Fitting an antibody to a bacterial cupin

A histidine sits in a loop of our target, a bacterial cupin 2 conserved barrel domain-containing protein, with an aspartate, aromatic residues and a proline close by. The starting binder, an antibody Fv, approaches it with the heavy chain's third loop, CDR-H3. All structures and binding effects here come from computation, not measurement.

Target: MEDFKITRVYADQNGDSRFAEVSKPLRHAGDIGFLSEPEQVETISFRKVVPGYDYDFHTAPARQYIILLDGEIEIETSLGEKKQFKAGEILLMEDTTGKGHKTRNLLPQVRHSIFVTLKD

Starting binder: VH: QVQLVQSGAEVKKPGASVKVSCKASGYTLTYIIINWVRQAPGQGLEWMGWIELEEGETNYAQKVQGRVTMTADTSTSTAYMDLRSLRSDDTAVYYCARESFNEDWPGSLGMKVWGQGTTVTVSS VL: DIVMTQTPLSLSVTPGQPASISCKSSQSVRNEYRVTMMYWYLQKPGQPPQLLIYEVSNRASGVPDRFSGSGSGTDFTLKISRVEAEDVGIYYCMQNLEGLATFGQGTKVEIK

Here is the predicted structure of the unmutated complex.
Amino acid sequence: MEDFKITRVYADQNGDSRFAEVSKPLRHAGDIGFLSEPEQVETISFRKVVPGYDYDFHTAPARQYIILLDGEIEIETSLGEKKQFKAGEILLMEDTTGKGHKTRNLLPQVRHSIFVTLKD
Amino acid sequence: QVQLVQSGAEVKKPGASVKVSCKASGYTLTYIIINWVRQAPGQGLEWMGWIELEEGETNYAQKVQGRVTMTADTSTSTAYMDLRSLRSDDTAVYYCARESFNEDWPGSLGMKVWGQGTTVTVSS
Amino acid sequence: DIVMTQTPLSLSVTPGQPASISCKSSQSVRNEYRVTMMYWYLQKPGQPPQLLIYEVSNRASGVPDRFSGSGSGTDFTLKISRVEAEDVGIYYCMQNLEGLATFGQGTKVEIK
Repeated sequence: MEDFKITRVYADQNGDSRFAEVSKPLRHAGDIGFLSEPEQVETISFRKVVPGYDYDFHTAPARQYIILLDGEIEIETSLGEKKQFKAGEILLMEDTTGKGHKTRNLLPQVRHSIFVTLKD
Repeated sequence: QVQLVQSGAEVKKPGASVKVSCKASGYTLTYIIINWVRQAPGQGLEWMGWIELEEGETNYAQKVQGRVTMTADTSTSTAYMDLRSLRSDDTAVYYCARESFNEDWPGSLGMKVWGQGTTVTVSS
Repeated sequence: DIVMTQTPLSLSVTPGQPASISCKSSQSVRNEYRVTMMYWYLQKPGQPPQLLIYEVSNRASGVPDRFSGSGSGTDFTLKISRVEAEDVGIYYCMQNLEGLATFGQGTKVEIK
């Protein structure tokens, strides 16, 4: 059994944001390969993000996946831990309360991403 | 760091026009939204509108719709607010303020950077 | 237009004591992406306004942790846990739904 691994950002009981790893088990699905369990979603949005924005801490407005199509970002937790993410990586943002996280563009270029808001 | 420097004080008569400038220093990117906010003597803050510097898109408060034009010069990173048909109740300090955007979600981090203000006095 | 109503309009506080300011919107200020477009500004005497709180509860960079914002629906609150002399000024709430901003009337905070 293989896993599809996703970095998760969540709020702890003290309101601090933290990184965690979420594994999506991949089950054999005949000729189409290996699939995770389906998930219910509310919306999908397609984003163009321009360089040079100021950034600051913010919470996620809802539980959602962020799919990076290009570019490179850094996420900083409220405790100062930093991780970098590149094209093809997926984040699960679940810090809907607390102090939030900070996101910074690492490249001076327009980047594109997909936001998928989950059903609760 | 981005700073906003506004043009100097103006004294005008009723019926005239005024054009206030707001120059951004530091970054000169065209993906900036500049808000204009005024404050009459002893009164609260009143939002007038914003301009997006790259595409020139504008949005104006209903109270000043038809009398205000907001423009930008991307080569100088300068925003302009032109208010026409001035009345005595247009006497105010006029601020420009840069709106910052949420990197992750369609939202706003608010107006983080403010100009020093431009006093416009409208009197007979 | 969305009306933002602040209470009280004036507040006299003993140094070191807490202060609380209410702001009510005439309708929801939550956008279609579930972001609540609610902000707090402070205008100190003789200065331009400065951002304190964005999107209900997030402190802007450099804002002391004695400032906190909260709220849901149409009811929002700014709290100062211990008022200091430098906190004197006029506090404004603001909504920015669909890029059409409106300010509350302002709350003047003084030290007694």

H: and L: mark the binder's heavy and light chains, each numbered sequentially, and unprefixed residues belong to the target. Each round makes swaps in the template, the best design so far.

Round 1 pairs H:W105G with L:E55Y. H:Trp105, in CDR-H3, lies against His58, Pro61, Gln64, Met93 and Phe115, while L:Glu55 grazes His58. Computationally, the variant binds comparably to the template, which stays. The pose shifts, the glycine backbone bonds to Arg47 and the tyrosine meets Pro61, perhaps offsetting the lost ring.

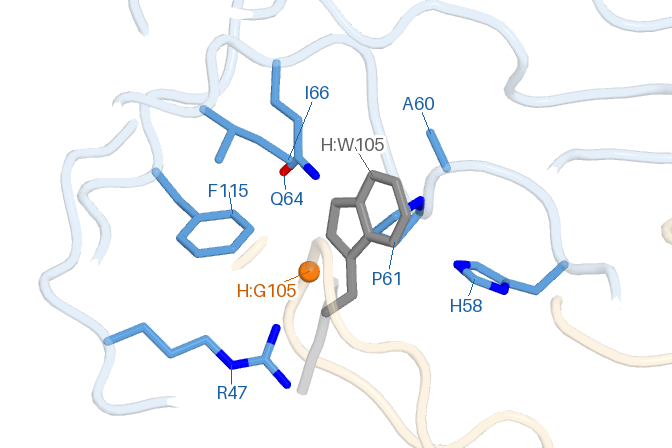
H:W105G near Arg47, His58 and Pro61, with the old side chain gray, the new one orange and target residues blue. These views use one predicted model apiece and draw its polar contacts as dashes; the discussion ignores those that don't recur across predictions.

Round 2 tries H:W105E and H:L109N, replacing that tryptophan and a CDR-H3 leucine resting on Tyr55. The pair is predicted to hinder binding. No reliable pose emerges; polar groups may poorly suit these largely nonpolar contacts.

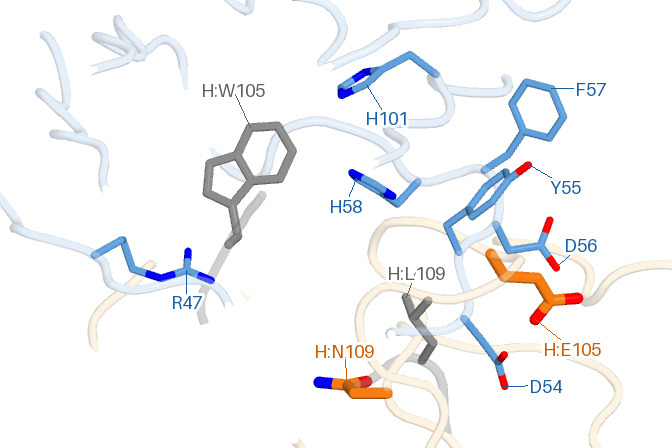
H:W105E and H:L109N overlaid on the earlier pose, near Arg47, Tyr55 and His58.

Round 3 makes H:D104N and H:K112V. H:Asp104 hydrogen-bonds to His58, His101 and Thr103, and H:Lys112 forms a salt bridge with Asp56. The modelled outcome is a loss of binding, with no dependable pose. Both swaps remove a charge, and either could be responsible.

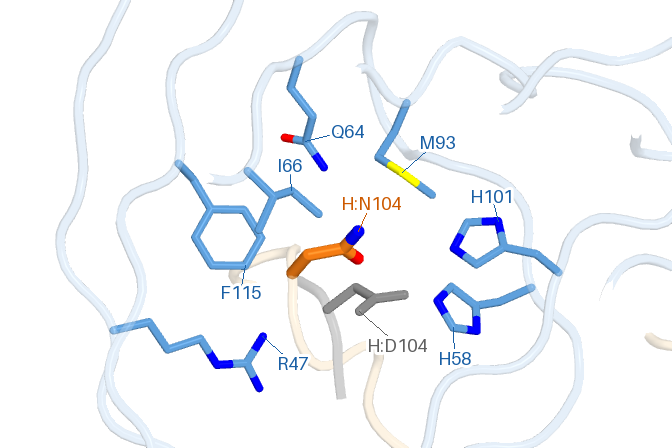
H:D104N near His58 and His101.

Round 4 changes the same aspartate with H:D104R and adds L:R30M, where the arginine only brushes Pro61. Bearing these swaps, the binder is expected to bind less strongly. Its placement is uncertain, but a long cation seems a poor substitute for a short hydrogen-bond acceptor.

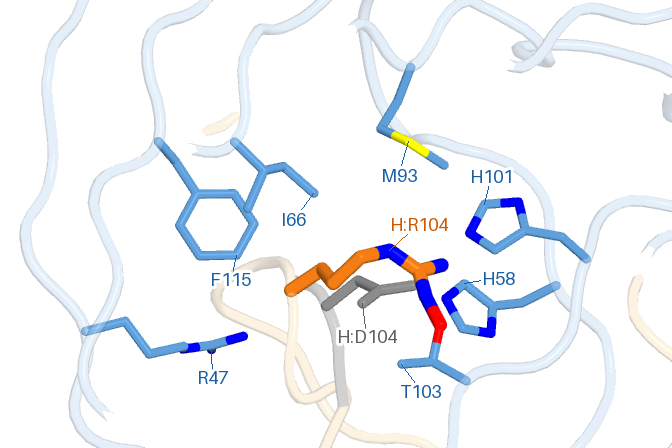
H:D104R near His58, His101 and Thr103.

Round 5 combines H:D104T and H:W105N, replacing both neighbors that touch His58. The computed binding compares unfavorably with the template's, and the pose is unresolved. Losing the carboxylate and the ring together may leave the loop little to hold.

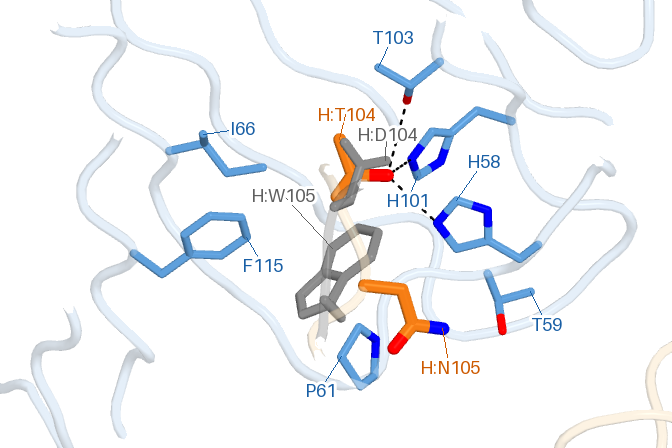
H:D104T and H:W105N near His58, Pro61 and His101.

Round 6 brings H:L109Y and L:Y54H. The leucine touches Tyr55, while the framework tyrosine lies against Asp56 and Phe57 and bonds to the latter's backbone. In the model, the pair helps binding, and it becomes the template. H:Tyr109 spreads across Asp54, Tyr55, Asp56 and His58, and L:His54 keeps the backbone bond. Broader coverage of this loop is a plausible reason, though the swaps share the credit.

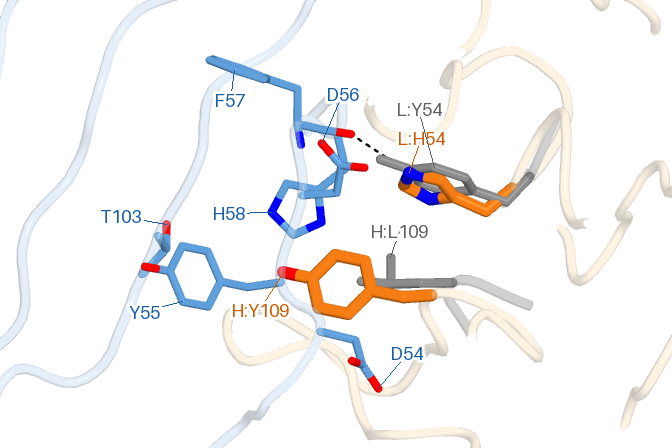
H:L109Y and L:Y54H along the target loop from Asp54 to His58.

Round 7 tests H:Y31A and H:N102Y. H:Tyr31, in CDR-H1, covers Val50, Pro51 and Val110, while H:Asn102 bonds to His58 and, through its backbone, Arg47. The predicted outcome is no real change, so the template stands. Alanine still reaches Val50, and the new tyrosine trades a hydrogen bond for packing on His58, possibly an even exchange.

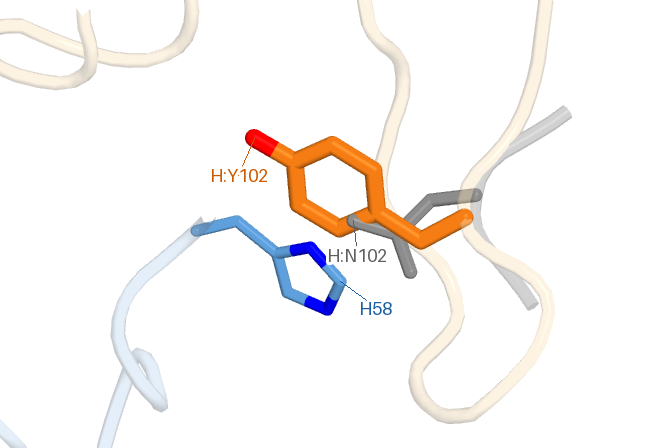
H:N102Y beside His58.

Round 8 makes H:E103D, H:W105F, L:V35A and L:N58F. The glutamate bonds to the Gly52 and Asn105 backbones, the tryptophan sits by Pro61 and Gln64, the valine touches Pro61, and the asparagine bonds to the Thr59 backbone. This binder is predicted to bind less strongly. H:Phe105 reaches Ile66 and Met93, but the bonds to Gly52 and Thr59 vanish and alanine hardly reaches Pro61, which may outweigh that.

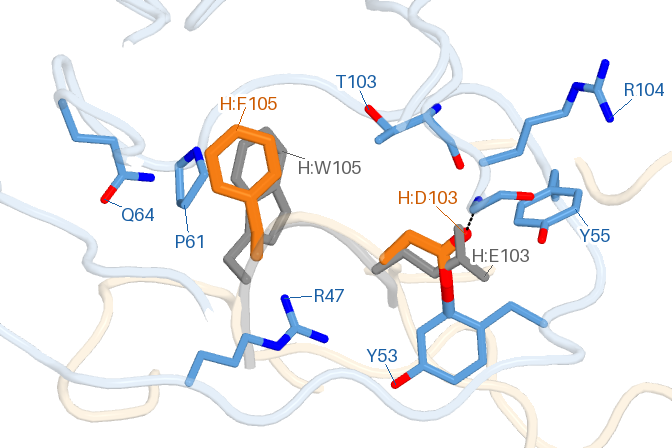
H:W105F and H:E103D near Tyr53, Pro61, Gln64 and Asn105.

Round 9 tries H:I32M and H:F101L, at positions without lasting target contact. Computationally, the variant binds unfavorably compared with the template. Neither new residue engages the target either, and H:Tyr109 loses touch with Asp54. The contacts do little to explain this result.

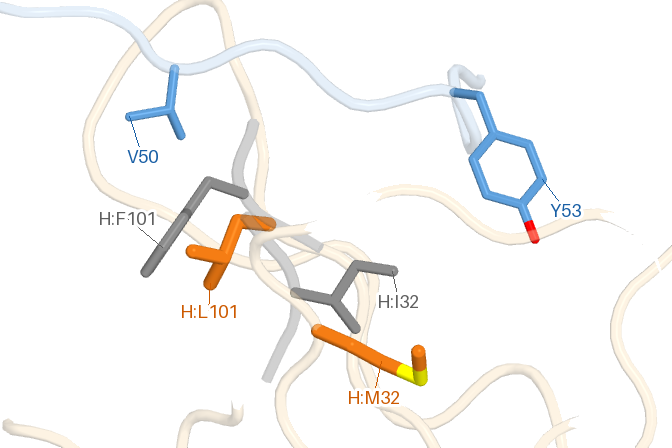
H:F101L and H:I32M near Val50 and Tyr53.

Round 10 pairs H:N102Q with L:A60H. The asparagine bonds to Arg47 and His58, and the alanine skims Asp56. These swaps are predicted to hinder binding. Glutamine touches His58 but makes neither bond. L:His60 bonds to Asp56 while the H:Lys112 salt bridge disappears, suggesting competition for that aspartate.

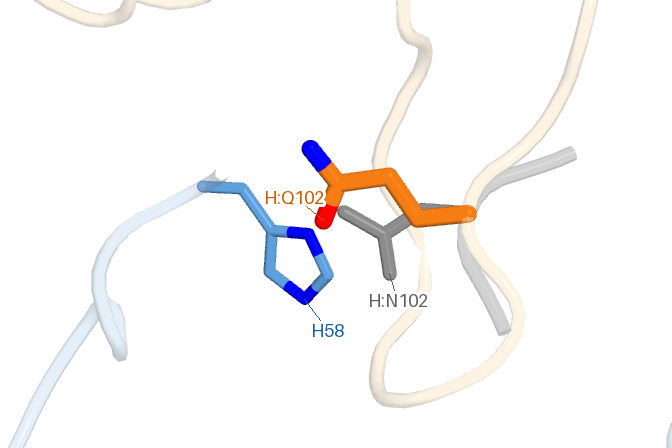
H:N102Q beside His58.

Round 11 combines H:Y109P with the reversion L:H54Y. The tyrosine spans Asp54 to His58, and the histidine bonds to the Phe57 backbone. The computed outcome is a large loss of binding, with no credible pose. Since the starting design accommodates L:Tyr54, proline is the likelier cause, removing the ring and constraining the backbone.

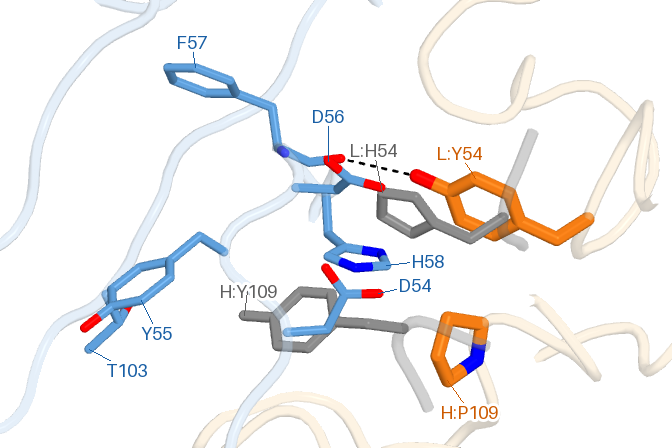
L:H54Y and H:Y109P near Tyr55, Asp56, Phe57 and His58.

Round 12 makes H:Y31M, H:W105L, L:R34I and L:S61Y. The heavy-chain residues cover the Val50 and Pro61 patches respectively, the arginine forms salt bridges with Glu42 and Asp120, and the serine's backbone bonds to Asp56. So altered, the binder is expected to bind far less strongly. Without a trustworthy pose, no single swap can be blamed.

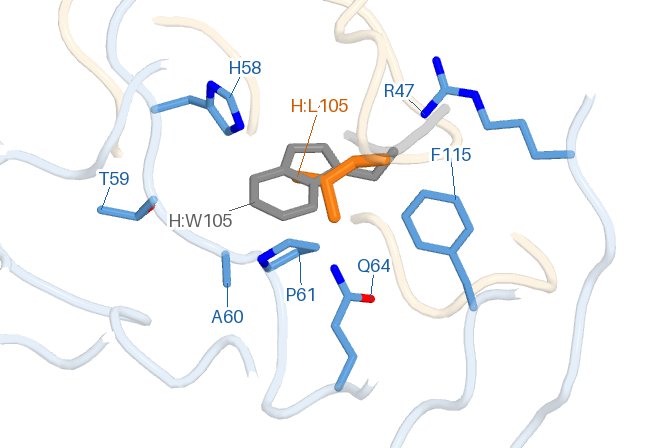
H:W105L near His58, Pro61 and Gln64.

Round 13 brings H:S100T, H:N102Y, H:W105L and L:Y33W. The serine grazes Asp54, the asparagine bonds to His58, the tryptophan lies along His58 to Pro61, and the tyrosine brushes Ser45 and Pro61. In the model, this variant compares favorably with the template and replaces it. H:Thr100 bonds to Asp54, H:Tyr102 rests on His58, and H:Leu105 reaches Ile66 and Met93 as H:Pro106 meets Phe115. L:Trp33 stays peripheral. The loop may fit more snugly, but only the combination is tested, and the same leucine appears in round 12's loss.

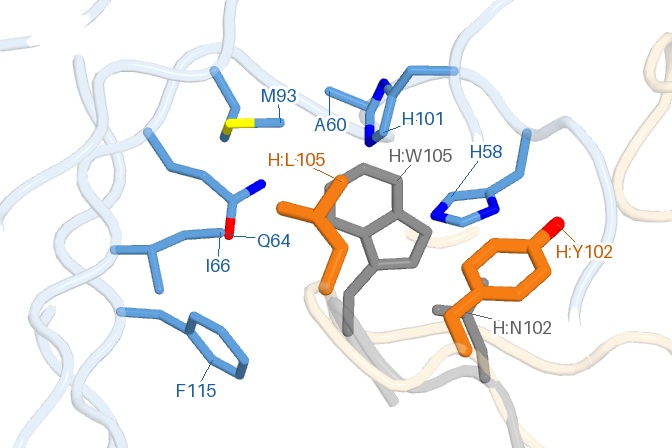
H:W105L and H:N102Y near His58, Ile66, Met93 and Phe115.

Round 14 tries H:F101W, H:Y102L, H:D104K and L:N58L. The phenylalanine skims Arg47, the other three all touch His58, and the asparagine also bonds to Thr59. The set is predicted to hinder binding severely, leaving no reliable pose. Disturbing so many partners of His58 at once is a likely reason.

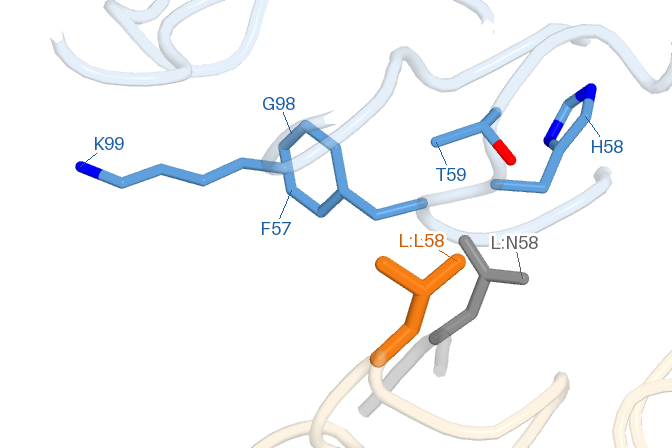
L:N58L near Phe57, His58 and Thr59.

Round 15 makes H:Y102N, H:E103G, H:L105F and H:Y109R. The tyrosines touch His58 and Tyr55 respectively, the glutamate bonds to Gly52 and Asn105, and the leucine contacts Ile66 and Met93. The modelled outcome is a large loss of binding, with the pose undetermined. Much of CDR-H3's polar and aromatic contact may go at once.

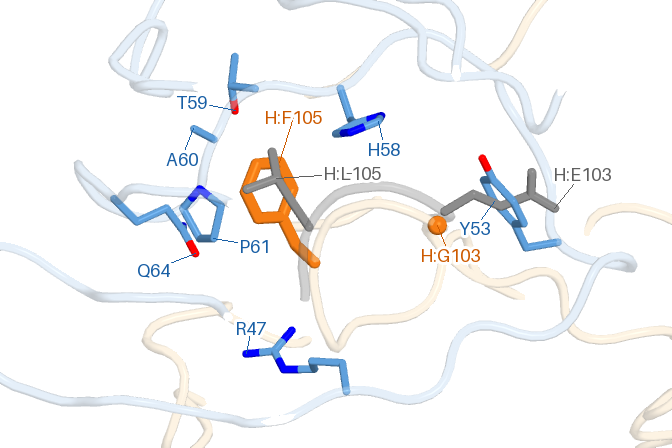
H:L105F and H:E103G near Arg47, Tyr53, Pro61 and Gln64.

Round 16 pairs H:E103Q, at that same glutamate, with L:R34Y, where the CDR-L1 arginine bridges to Glu42 and touches Ala62 and Thr117. The binder is expected to bind with about unchanged strength, and the template stays. Glutamine keeps bonds to Gly52 and Asn105, while tyrosine lies against Thr43, Ala62 and Thr117. Either both charges are dispensable or the effects cancel.

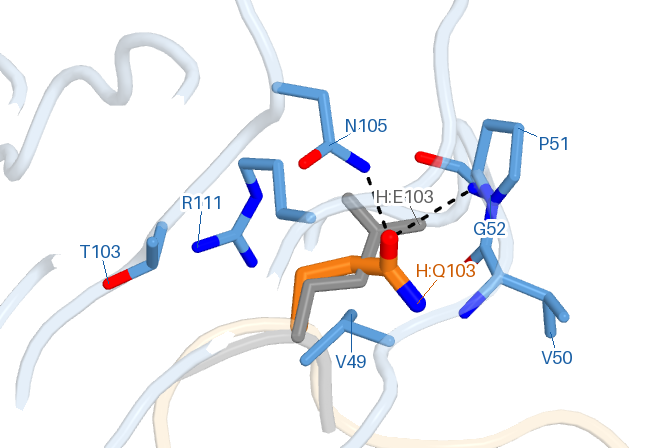
H:E103Q near Gly52, Asn105 and Arg111.

Round 17 combines H:Y31A, whose tyrosine now touches only Val50, with L:R34Y, again replacing the Glu42 partner. Computationally, the variant binds favorably compared with the template and takes its place. Alanine keeps the Val50 contact, and L:Tyr34 again covers Thr43, Ala62 and Thr117. That packing may repay the lost salt bridge, but each swap has appeared in a tie, so neither earns sole credit.

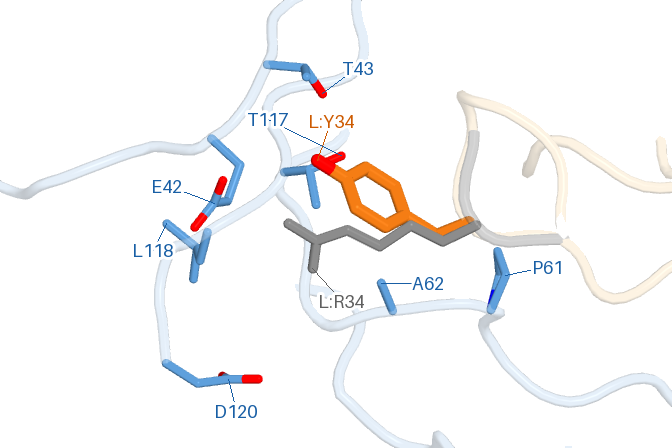
L:R34Y near Glu42, Thr43, Ala62 and Thr117.

This design is the overall best, with a confidently modelled interface and far better predicted binding than the start. It carries H:Y31A, H:S100T, H:N102Y, H:W105L, H:L109Y, L:Y33W, L:R34Y and L:Y54H.

Final binder: VH: QVQLVQSGAEVKKPGASVKVSCKASGYTLTAIIINWVRQAPGQGLEWMGWIELEEGETNYAQKVQGRVTMTADTSTSTAYMDLRSLRSDDTAVYYCARETFYEDLPGSYGMKVWGQGTTVTVSS VL: DIVMTQTPLSLSVTPGQPASISCKSSQSVRNEWYVTMMYWYLQKPGQPPQLLIHEVSNRASGVPDRFSGSGSGTDFTLKISRVEAEDVGIYYCMQNLEGLATFGQGTKVEIK

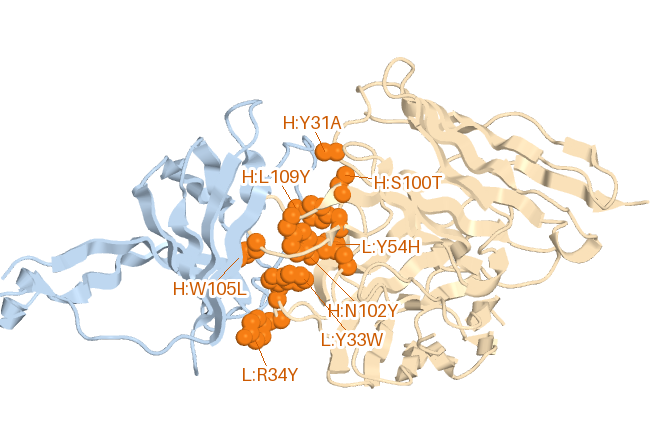
The final complex, with the target pale blue, the binder pale orange and side chains that differ from the start as orange spheres.

For this target, the predictions favor surrounding His58. That means aspartate at H:104, bonding to His58, His101 and Thr103, tyrosines at H:102 and H:109, histidine at L:54, and asparagine at L:58, which also bonds to Thr59. The acidic Asp54 and Asp56 suit hydrogen-bond donors and a cation, here H:Thr100 and H:Lys112. H:103 suits a long polar side chain, glutamate or glutamine, reaching Gly52 and Asn105. Leucine at H:105 fits the patch around Ile66 and Met93, tyrosine at L:34 covers Ala62 and Thr117, and alanine suffices at H:31.

The predictions argue against replacing H:Asp104, putting glutamate or asparagine at H:105, or putting proline, arginine or asparagine at H:109. Each of those warnings rests on swaps made in combination.